# A nanobody against the F4B subunit of a Rhizobium formate dehydrogenase

The surface this nanobody covered on the F4B subunit of Rhizobium formate dehydrogenase was mostly helical, with nonpolar side chains bordered by charged residues and a short loop. All structures and effects on binding described here came from a prediction model, not from experiments.

Target sequence: MSGHHHDAEAFLALVEQKRGQDTQRTPIQAAILTALELGIANDSRTFSRLLGISHALVLRELTALTERGDALHIVKRDERTLRTHYEPLAGAHPRTACINI

Starting nanobody: QVQLVESGGGLVQAGGSLRLSCAASGYTLGMFAIGWFRQAPGKEREGVAAMHLVEESTLYADSVKGRFTISRDKGKNTVYLQMDSLKPEDTATYYCAAARSLDDLPRADHWGQGTQVTVSS

This is the structural model for those sequences.
């Protein structure tokens, strides 16, 4: 259970900021990255439940993100449920405050 | 606590336009589906239009397609329903609702008080 409560409006603002930084990202892709950076979701099922977006759509957007290869990588996938775990690419420093915010 | 306040209702002649606003406050992460419903006296409440603010997807009832447009302000949690080419059949109390997903909106726990729209012939 997350110990942090994030305001919905603040989350939307961060998503829009990330979209402005890369105009090729879809809104869902930007939201996946935002949630990852905030430390509130690092797998497809958790993200799907948290944002109310179907798991199938999340998986499609996650695949497109990994095909670009510039933001995150897949750690593991449960073959039965397709629940997919992901992390920032190795260039992200573990001690950065933005991961723990 | 999530609060939704509708405004913009009123009396208008057929063929006219109104713009409804839904101001949302206090809602938690994940309450990104916002929808408009309406209910006329003696009828069941029906969905009119809905939007998921992250997915940026929209849904419209067949009876309002081409006449109504749902939109939002960036940077604010306000959602609008632009209603054009209004017909007497559009007369109803209009409610906004919030939920986690578009599929959950009909069973939403958070509803506004409603705003009356009356379309005269």
């Amino acid at each position: 259970m997350s110990g942090h409560h994030h305001d919905a409006e603040a989350f939307l603002a961060l998503v829009e900021q990330k979209r402005g930084q890369d105009t090729q990202r879809t809104p869902i892709q930007a939201a996946i990255l935002t949630a990852l950076e905030l430390g509130i979701a690092n797998d497809s099922r958790t993200f799907s439940r948290l944002l109310g977006i179907s798991h199938a759509l999340v998986l499609r957007e996650l695949t497109a993100l990994t095909e670009r290869g510039d933001a995150l990588h897949i750690v593991k996938r449960d073959e039965r449920t397709l629940r997919t775990h992901y992390e920032p690419l190795a260039g992200a420093h573990p001690r950065t405050a933005c991961i723990n915010i | 606590q999530v609060q939704l306040v509708e405004s913009g209702g009123g009396l208008v002649q057929a063929g006219g336009s109104l713009r409804l606003s839904c101001a949302a406050s206090g809602y938690t992460l994940g309450m990104f589906a916002i929808g408009w419903f309406r209910q006329a006296p003696g009828k069941e409440r029906e969905g009119v239009a809905a939007m998921h603010l992250v997915e940026e997807s929209t849904l419209y009832a067949d009876s309002v397609k081409g006449r109504f447009t749902i939109s939002r302000d960036k940077g604010k949690n306000t959602v609008y329903l632009q209603m054009d080419s209004l017909k007497p059949e559009d007369t109803a109390t209009y409610y906004c609702a919030a939920a986690r997903s578009l599929d959950d909106l009909p069973r939403a726990d958070h509803w506004g008080q409603g705003t009356q729209v009356t379309v005269s012939s």

Numbering runs sequentially along each chain, without an antibody scheme. At the start, the binder's CDR1 loop lay against target Ala8, Phe11, Leu12, Leu50 and Leu51. CDR2 reached across to target Arg19, Pro27, Ile28, Ile53 and Leu57, and CDR3 met the target at Leu50 and Gly52. Each round made a pair of substitutions in the running best, initially the starting nanobody.

## Round 1: Gly30Asp and Glu55Lys

With Gly30Asp and Glu55Lys, predicted binding was far weaker. Gly30 had grazed target Leu50 and Leu51, whereas aspartate found no steady partner. Lys55 kept target Ile28 but let go of Leu57, and binder Leu29 lost its backbone hydrogen bond to target His6.

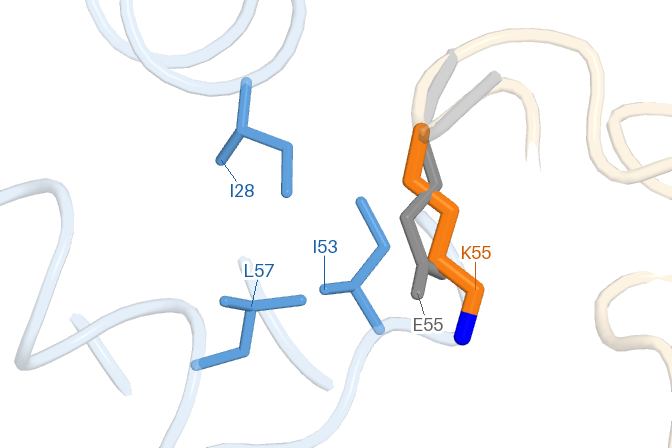
Glu55Lys beside target Ile28, Ile53 and Leu57, with the old side chain gray, the new one orange and the target blue. Dashes in these pictures mark polar contacts in a single prediction; the description keeps to bonds found in a majority of the models.

## Round 2: Glu56Asp and Ser101Thr

The Glu56Asp and Ser101Thr variant ranked lower. The shorter Asp56 kept the salt bridge to target Arg19 and escaped the like charge of target Glu16, while Thr101 rested on target Gly52 as serine had. These contacts did not explain the decline.

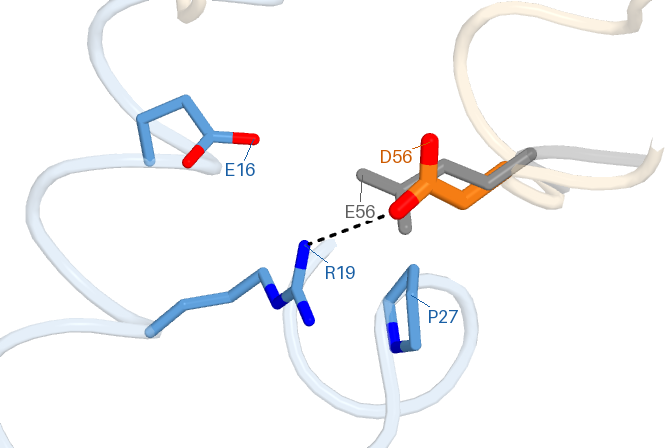
Glu56Asp near target Glu16, Arg19 and Pro27.

## Round 3: Thr28Ser and Leu29Phe

Thr28Ser with Leu29Phe was predicted to bind better and became the running best. Ser28 gave up threonine's faint contacts. Phe29 lost the backbone hydrogen bond to target His6 but still packed against His6 and Phe11, and traded Leu50 for Ile40 and Leu51. The larger ring plausibly filled this nonpolar patch better, although its contribution was not isolated.

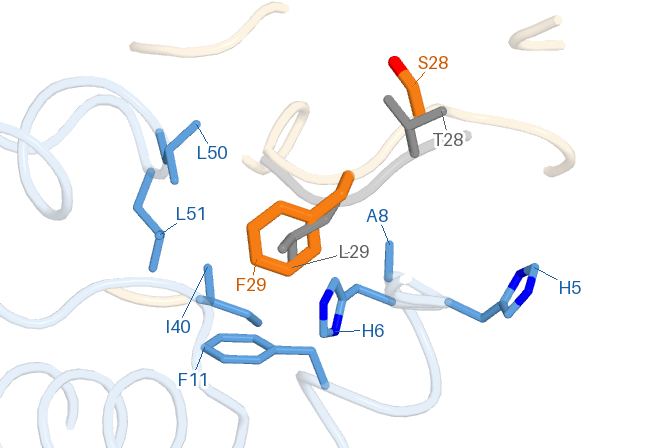
Leu29Phe and Thr28Ser among target His6, Phe11, Ile40, Leu50 and Leu51.

## Round 4: Glu55Tyr and Arg100Met

Glu55Tyr and Arg100Met together ranked far lower. Tyr55 covered target Ile28, Ile53 and Leu57 as glutamate had, but neighboring Glu56 lost its salt bridge to target Arg19. Methionine could not replace arginine's hydrogen bond to the target Leu50 backbone. Either loss may have mattered.

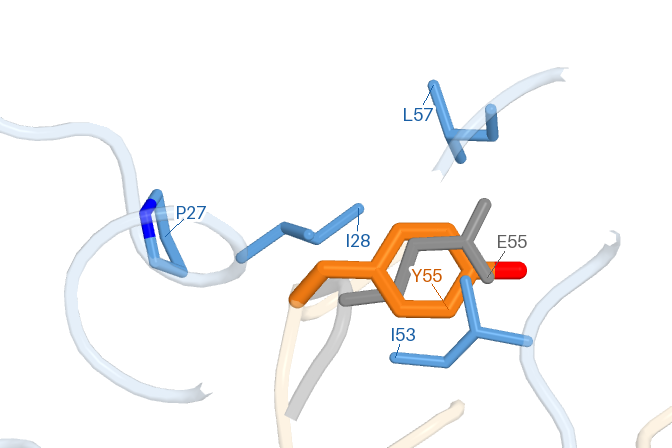
Glu55Tyr beside target Ile28, Ile53 and Leu57.

## Round 5: Gly30Tyr and Glu55Arg

Predicted binding was much weaker with Gly30Tyr and Glu55Arg. Tyr30 settled on target Ile40 and Leu50, while binder Phe29 lost target Phe11, Ile40 and Leu51, suggesting that the new ring displaced its neighbor. Arg55 also lost target Ile53.

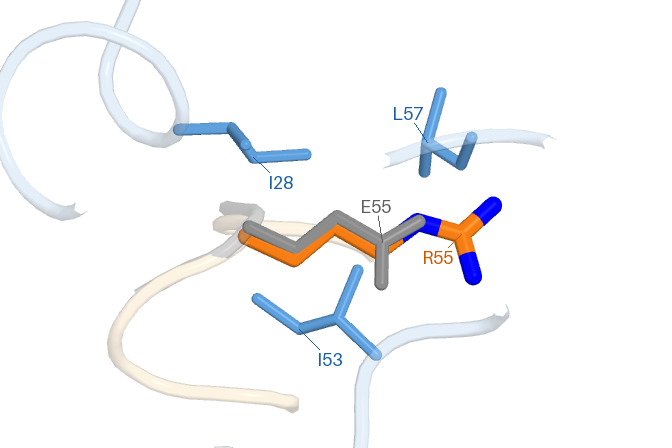
Glu55Arg beside target Ile28, Ile53 and Leu57.

## Round 6: Gly30Ser and Glu56Thr

Gly30Ser plus Glu56Thr was predicted to bind far worse. Ser30 only brushed target Leu50. The short, neutral Thr56 stayed on target Pro27 but gave up the Arg19 salt bridge, and binder Glu55 slipped off target Leu57.

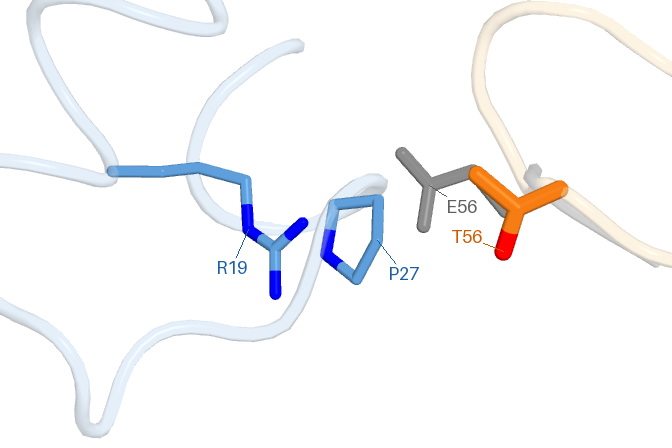
Glu56Thr near target Arg19 and Pro27.

## Round 7: Tyr27Arg and Val54Ile

Tyr27Arg and Val54Ile left predicted binding about level, and were not kept. Ile54 added target Phe11, Leu12 and Ile28 to valine's contacts with Leu51 and Ile53. Arg27 abandoned tyrosine's packing on target Ala8 and merely skimmed Asp7. A gain and a loss may have canceled.

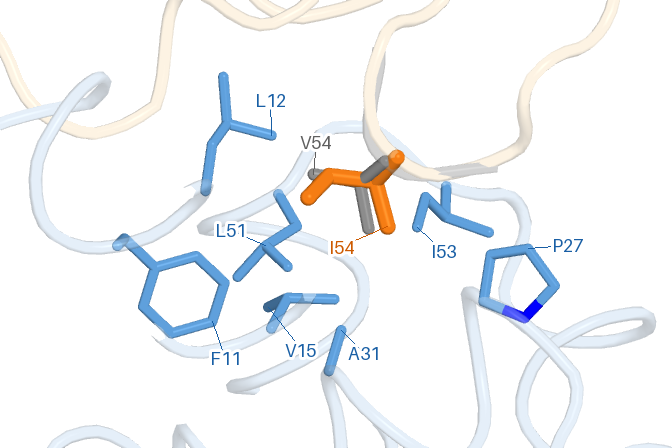
Val54Ile among target Phe11, Leu12, Leu51 and Ile53.

## Round 8: Leu53Phe and Arg100Gln

The design carrying Leu53Phe and Arg100Gln ranked lower. Phe53 lay on target Leu12 as leucine had, and Gln100 kept the hydrogen bond to the target Leu50 backbone while adding one to that of Arg49. The contacts gave no clear reason for the result.

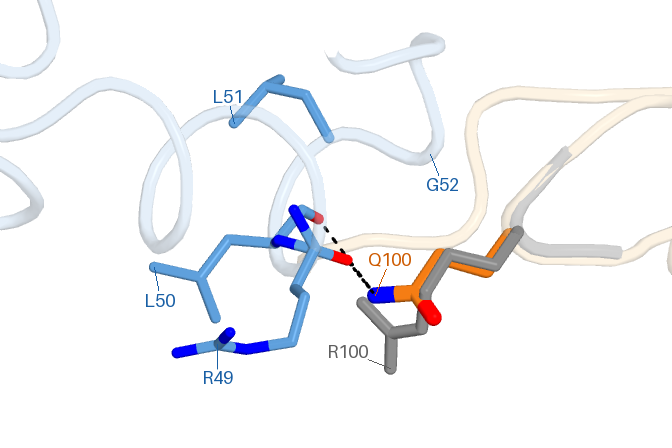
Arg100Gln beside target Arg49, Leu50, Leu51 and Gly52.

## Round 9: Phe29Glu and Phe32Gly

After Phe29Glu and Phe32Gly, predicted binding was far weaker. Phe32 had covered target Ala8, Phe11, Leu12 and Leu51, of which glycine only grazed the last. Glu29 regained the backbone hydrogen bond to target His6 and touched Leu50, but left Phe11, Ile40 and Leu51. Removing both rings probably uncovered much of the nonpolar patch.

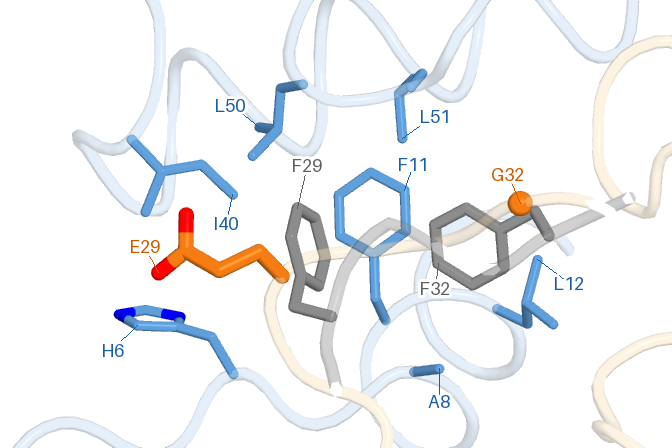
Phe29Glu and Phe32Gly facing target Phe11, Leu12, Ile40 and Leu51.

## Round 10: Leu53Ile and Arg100Asn

Leu53Ile with Arg100Asn ranked higher, and both were carried forward in the new running best. Binder Ile53 stayed on target Leu12, and the compact Asn100 hydrogen-bonded to the target backbone at Arg49 instead of Leu50. CDR1 also resettled: Tyr27 gained packing on target Leu12 and a backbone hydrogen bond to Glu9, while Phe29 gained target Asp7 and lost Leu51. The benefit may therefore have been partly indirect.

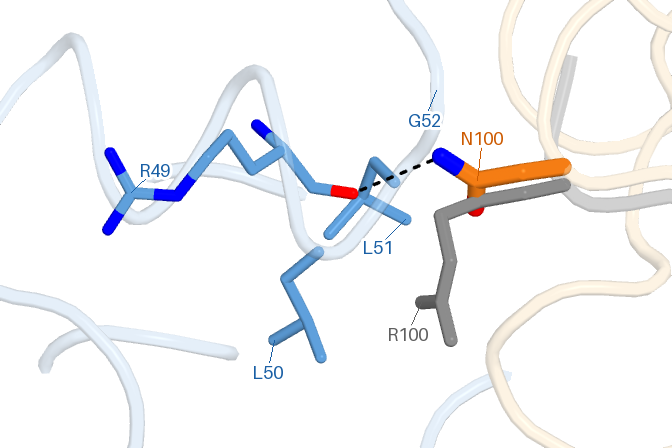
Arg100Asn beside target Arg49, Leu50, Leu51 and Gly52.

## Round 11: Gly30Glu and Phe32Gly

Gly30Glu and Phe32Gly ranked far lower, and the complex could not be modelled reliably. The pair removed the ring covering target Ala8, Phe11, Leu12 and Leu51 and put a charge where glycine had skirted target Leu50. Both changes seemed ill suited to nonpolar surroundings.

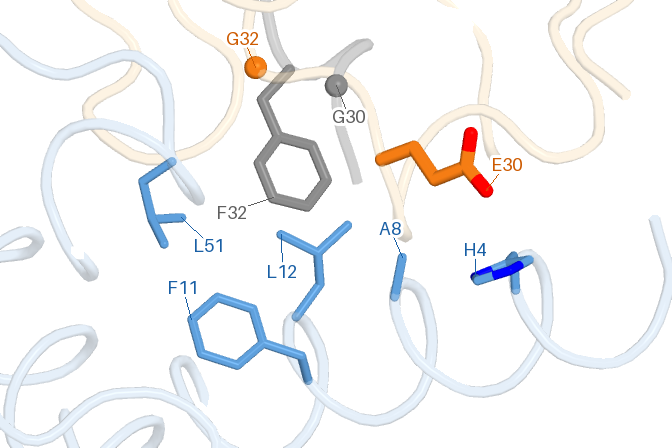
Phe32Gly and Gly30Glu laid onto the earlier design's pose, near target Ala8, Phe11, Leu12 and Leu51.

## Round 12: Phe29Arg and Asn100Val

With Phe29Arg and Asn100Val, the nanobody was predicted to bind worse. Phe29 had packed on target Asp7, Ala8, Phe11, Ile40 and Leu50, but arginine made no lasting contact. Valine, lacking a polar group, lost the hydrogen bond to the target Arg49 backbone.

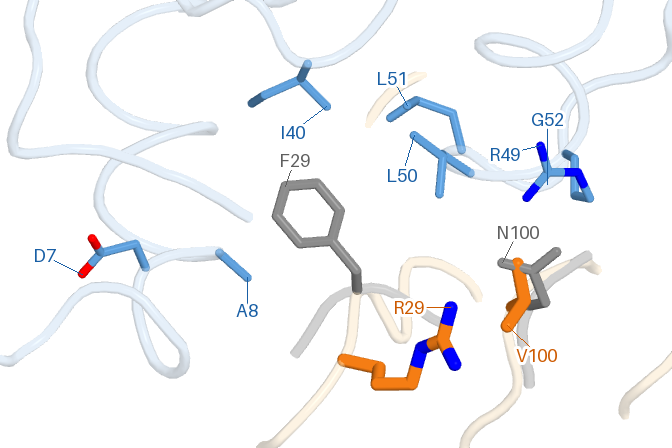
Phe29Arg and Asn100Val near target Asp7, Ala8, Ile40, Arg49 and Leu50.

## Round 13: Phe32His and Ser101Asn

Phe32His and Ser101Asn gave much weaker predicted binding. His32 packed on target Leu51 and hydrogen-bonded to its backbone, but left Ala8, Phe11 and Leu12. Asn101 stayed on target Gly52. The new bond apparently could not repay the lost packing, which included that of binder Tyr27 on target Leu12.

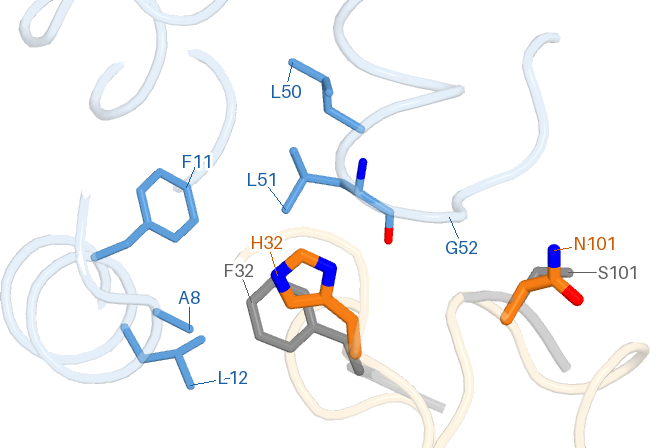
Phe32His and Ser101Asn near target Phe11, Leu12, Leu51 and Gly52.

## Round 14: His52Tyr and Glu56Trp

The His52Tyr and Glu56Trp variant ranked far lower, with no trustworthy pose. His52 had hydrogen-bonded to the target Leu51 backbone and packed on target Ile53, while Glu56 had paired with target Arg19. The bulkier rings may have disrupted both polar anchors.

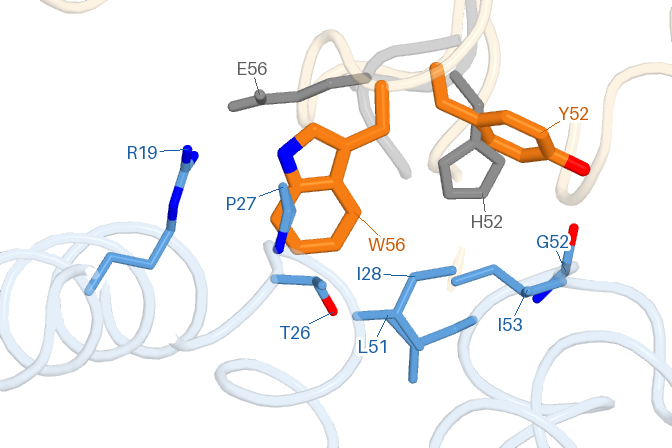
Glu56Trp and His52Tyr laid onto the earlier design's pose, near target Arg19, Pro27, Leu51 and Ile53.

## Round 15: Phe32His and Glu56Gln

Combining Phe32His with Glu56Gln made predicted binding far weaker. His32 again held only target Leu51. Gln56 replaced the salt bridge with hydrogen bonds to target Glu16 and Arg19, chemistry that looked reasonable. The shared result with round 13 cast suspicion on histidine without clearing glutamine.

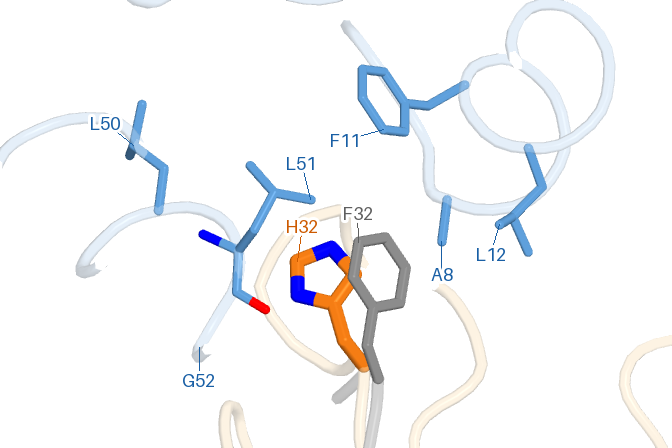
Phe32His facing target Ala8, Phe11, Leu12 and Leu51.

## Round 16: Phe32Tyr and Glu56Pro

Phe32Tyr plus Glu56Pro was predicted to bind much worse. Tyr32 retained target Ala8, Leu12 and Leu51 but lost Phe11, perhaps because its hydroxyl fitted poorly. Pro56 still touched target Pro27 but had no charge for Arg19. Binder Tyr27 lost its hold on target Glu9 and Leu12.

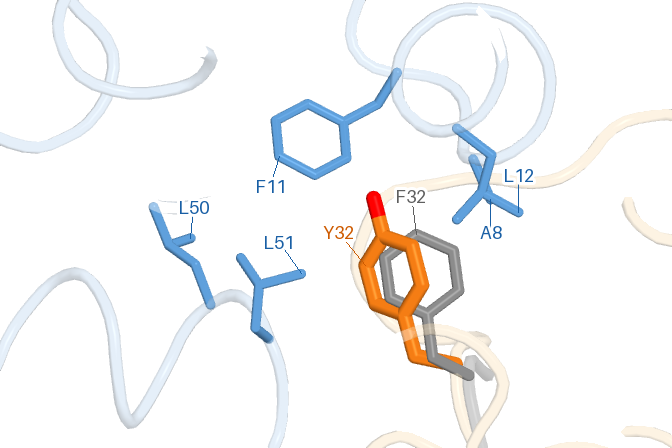
Phe32Tyr facing target Ala8, Phe11, Leu12 and Leu51.

## Round 17: Phe32Leu and Asn100Asp

Phe32Leu with Asn100Asp ranked lower. Leucine, nonpolar but smaller, kept only target Leu51 among phenylalanine's partners. Aspartate resembles asparagine in shape but lacks its amide hydrogen-bond donor, which probably explained the lost bond to the target Arg49 backbone.

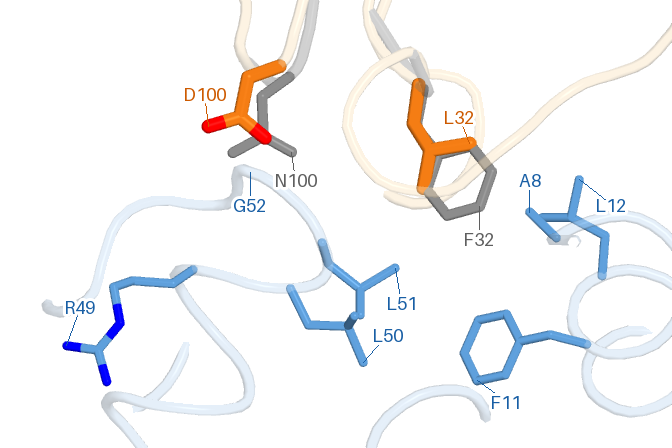
Phe32Leu and Asn100Asp near target Phe11, Leu12, Arg49 and Leu51.

## Round 18: Glu56Arg and Asn100Glu

Predicted binding was far weaker with Glu56Arg and Asn100Glu. Arg56 reversed the charge pairing, forming a salt bridge with target Glu16 while sitting near the like charge of Arg19. Glu100 lost the bond to the target Arg49 backbone, and binder Tyr27 again left target Glu9 and Leu12.

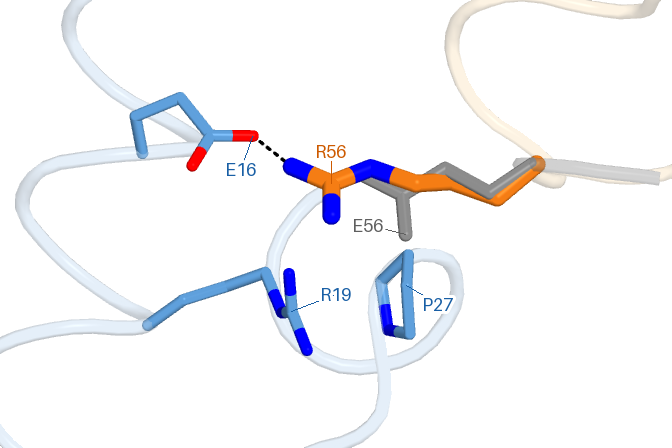
Glu56Arg near target Glu16, Arg19 and Pro27.

## The final design

The overall best came from round 10 and carried Thr28Ser, Leu29Phe, Leu53Ile and Arg100Asn. It was predicted to bind better than the starting nanobody, with a confidently modelled interface.

Final nanobody: QVQLVESGGGLVQAGGSLRLSCAASGYSFGMFAIGWFRQAPGKEREGVAAMHIVEESTLYADSVKGRFTISRDKGKNTVYLQMDSLKPEDTATYYCAAANSLDDLPRADHWGQGTQVTVSS

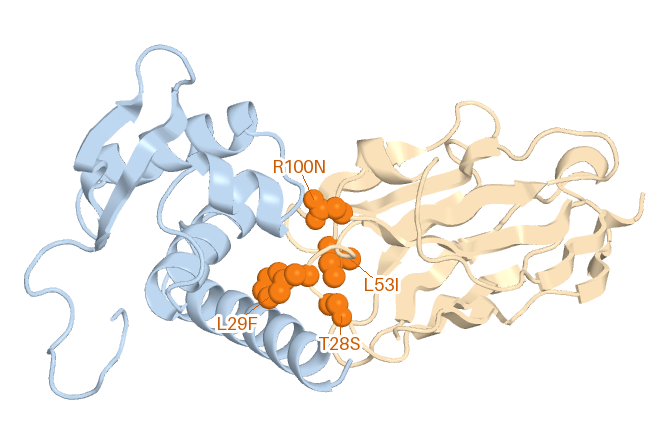
The final complex, with the target pale blue, the binder pale orange and the changed side chains as orange spheres.

## What this target wants from a binder

Because substitutions came in pairs, preferences at single positions remained inferences. The predictions favored phenylalanine at binder positions 29 and 32, covering the nonpolar patch of target Ala8, Phe11, Leu12, Ile40, Leu50 and Leu51, with Tyr27 alongside. Every variant that replaced either phenylalanine, or gave Gly30 a side chain, ranked lower.

In CDR2, they favored His52 against the target Leu51 backbone, aliphatic side chains at 53 and 54, Glu55 lying across target Ile28, Ile53 and Leu57, and Glu56 paired with target Arg19. In CDR3, they favored a small Ser101 and a compact hydrogen-bond donor, asparagine, at 100. Such a bond alone was no guarantee, as the glutamine variant showed.

The changes to avoid, by these predictions, were charges or smaller side chains in place of the two phenylalanines, bulk at 30, positive or aromatic residues at 55, loss of the glutamate at 56, and acidic or nonpolar residues at 100.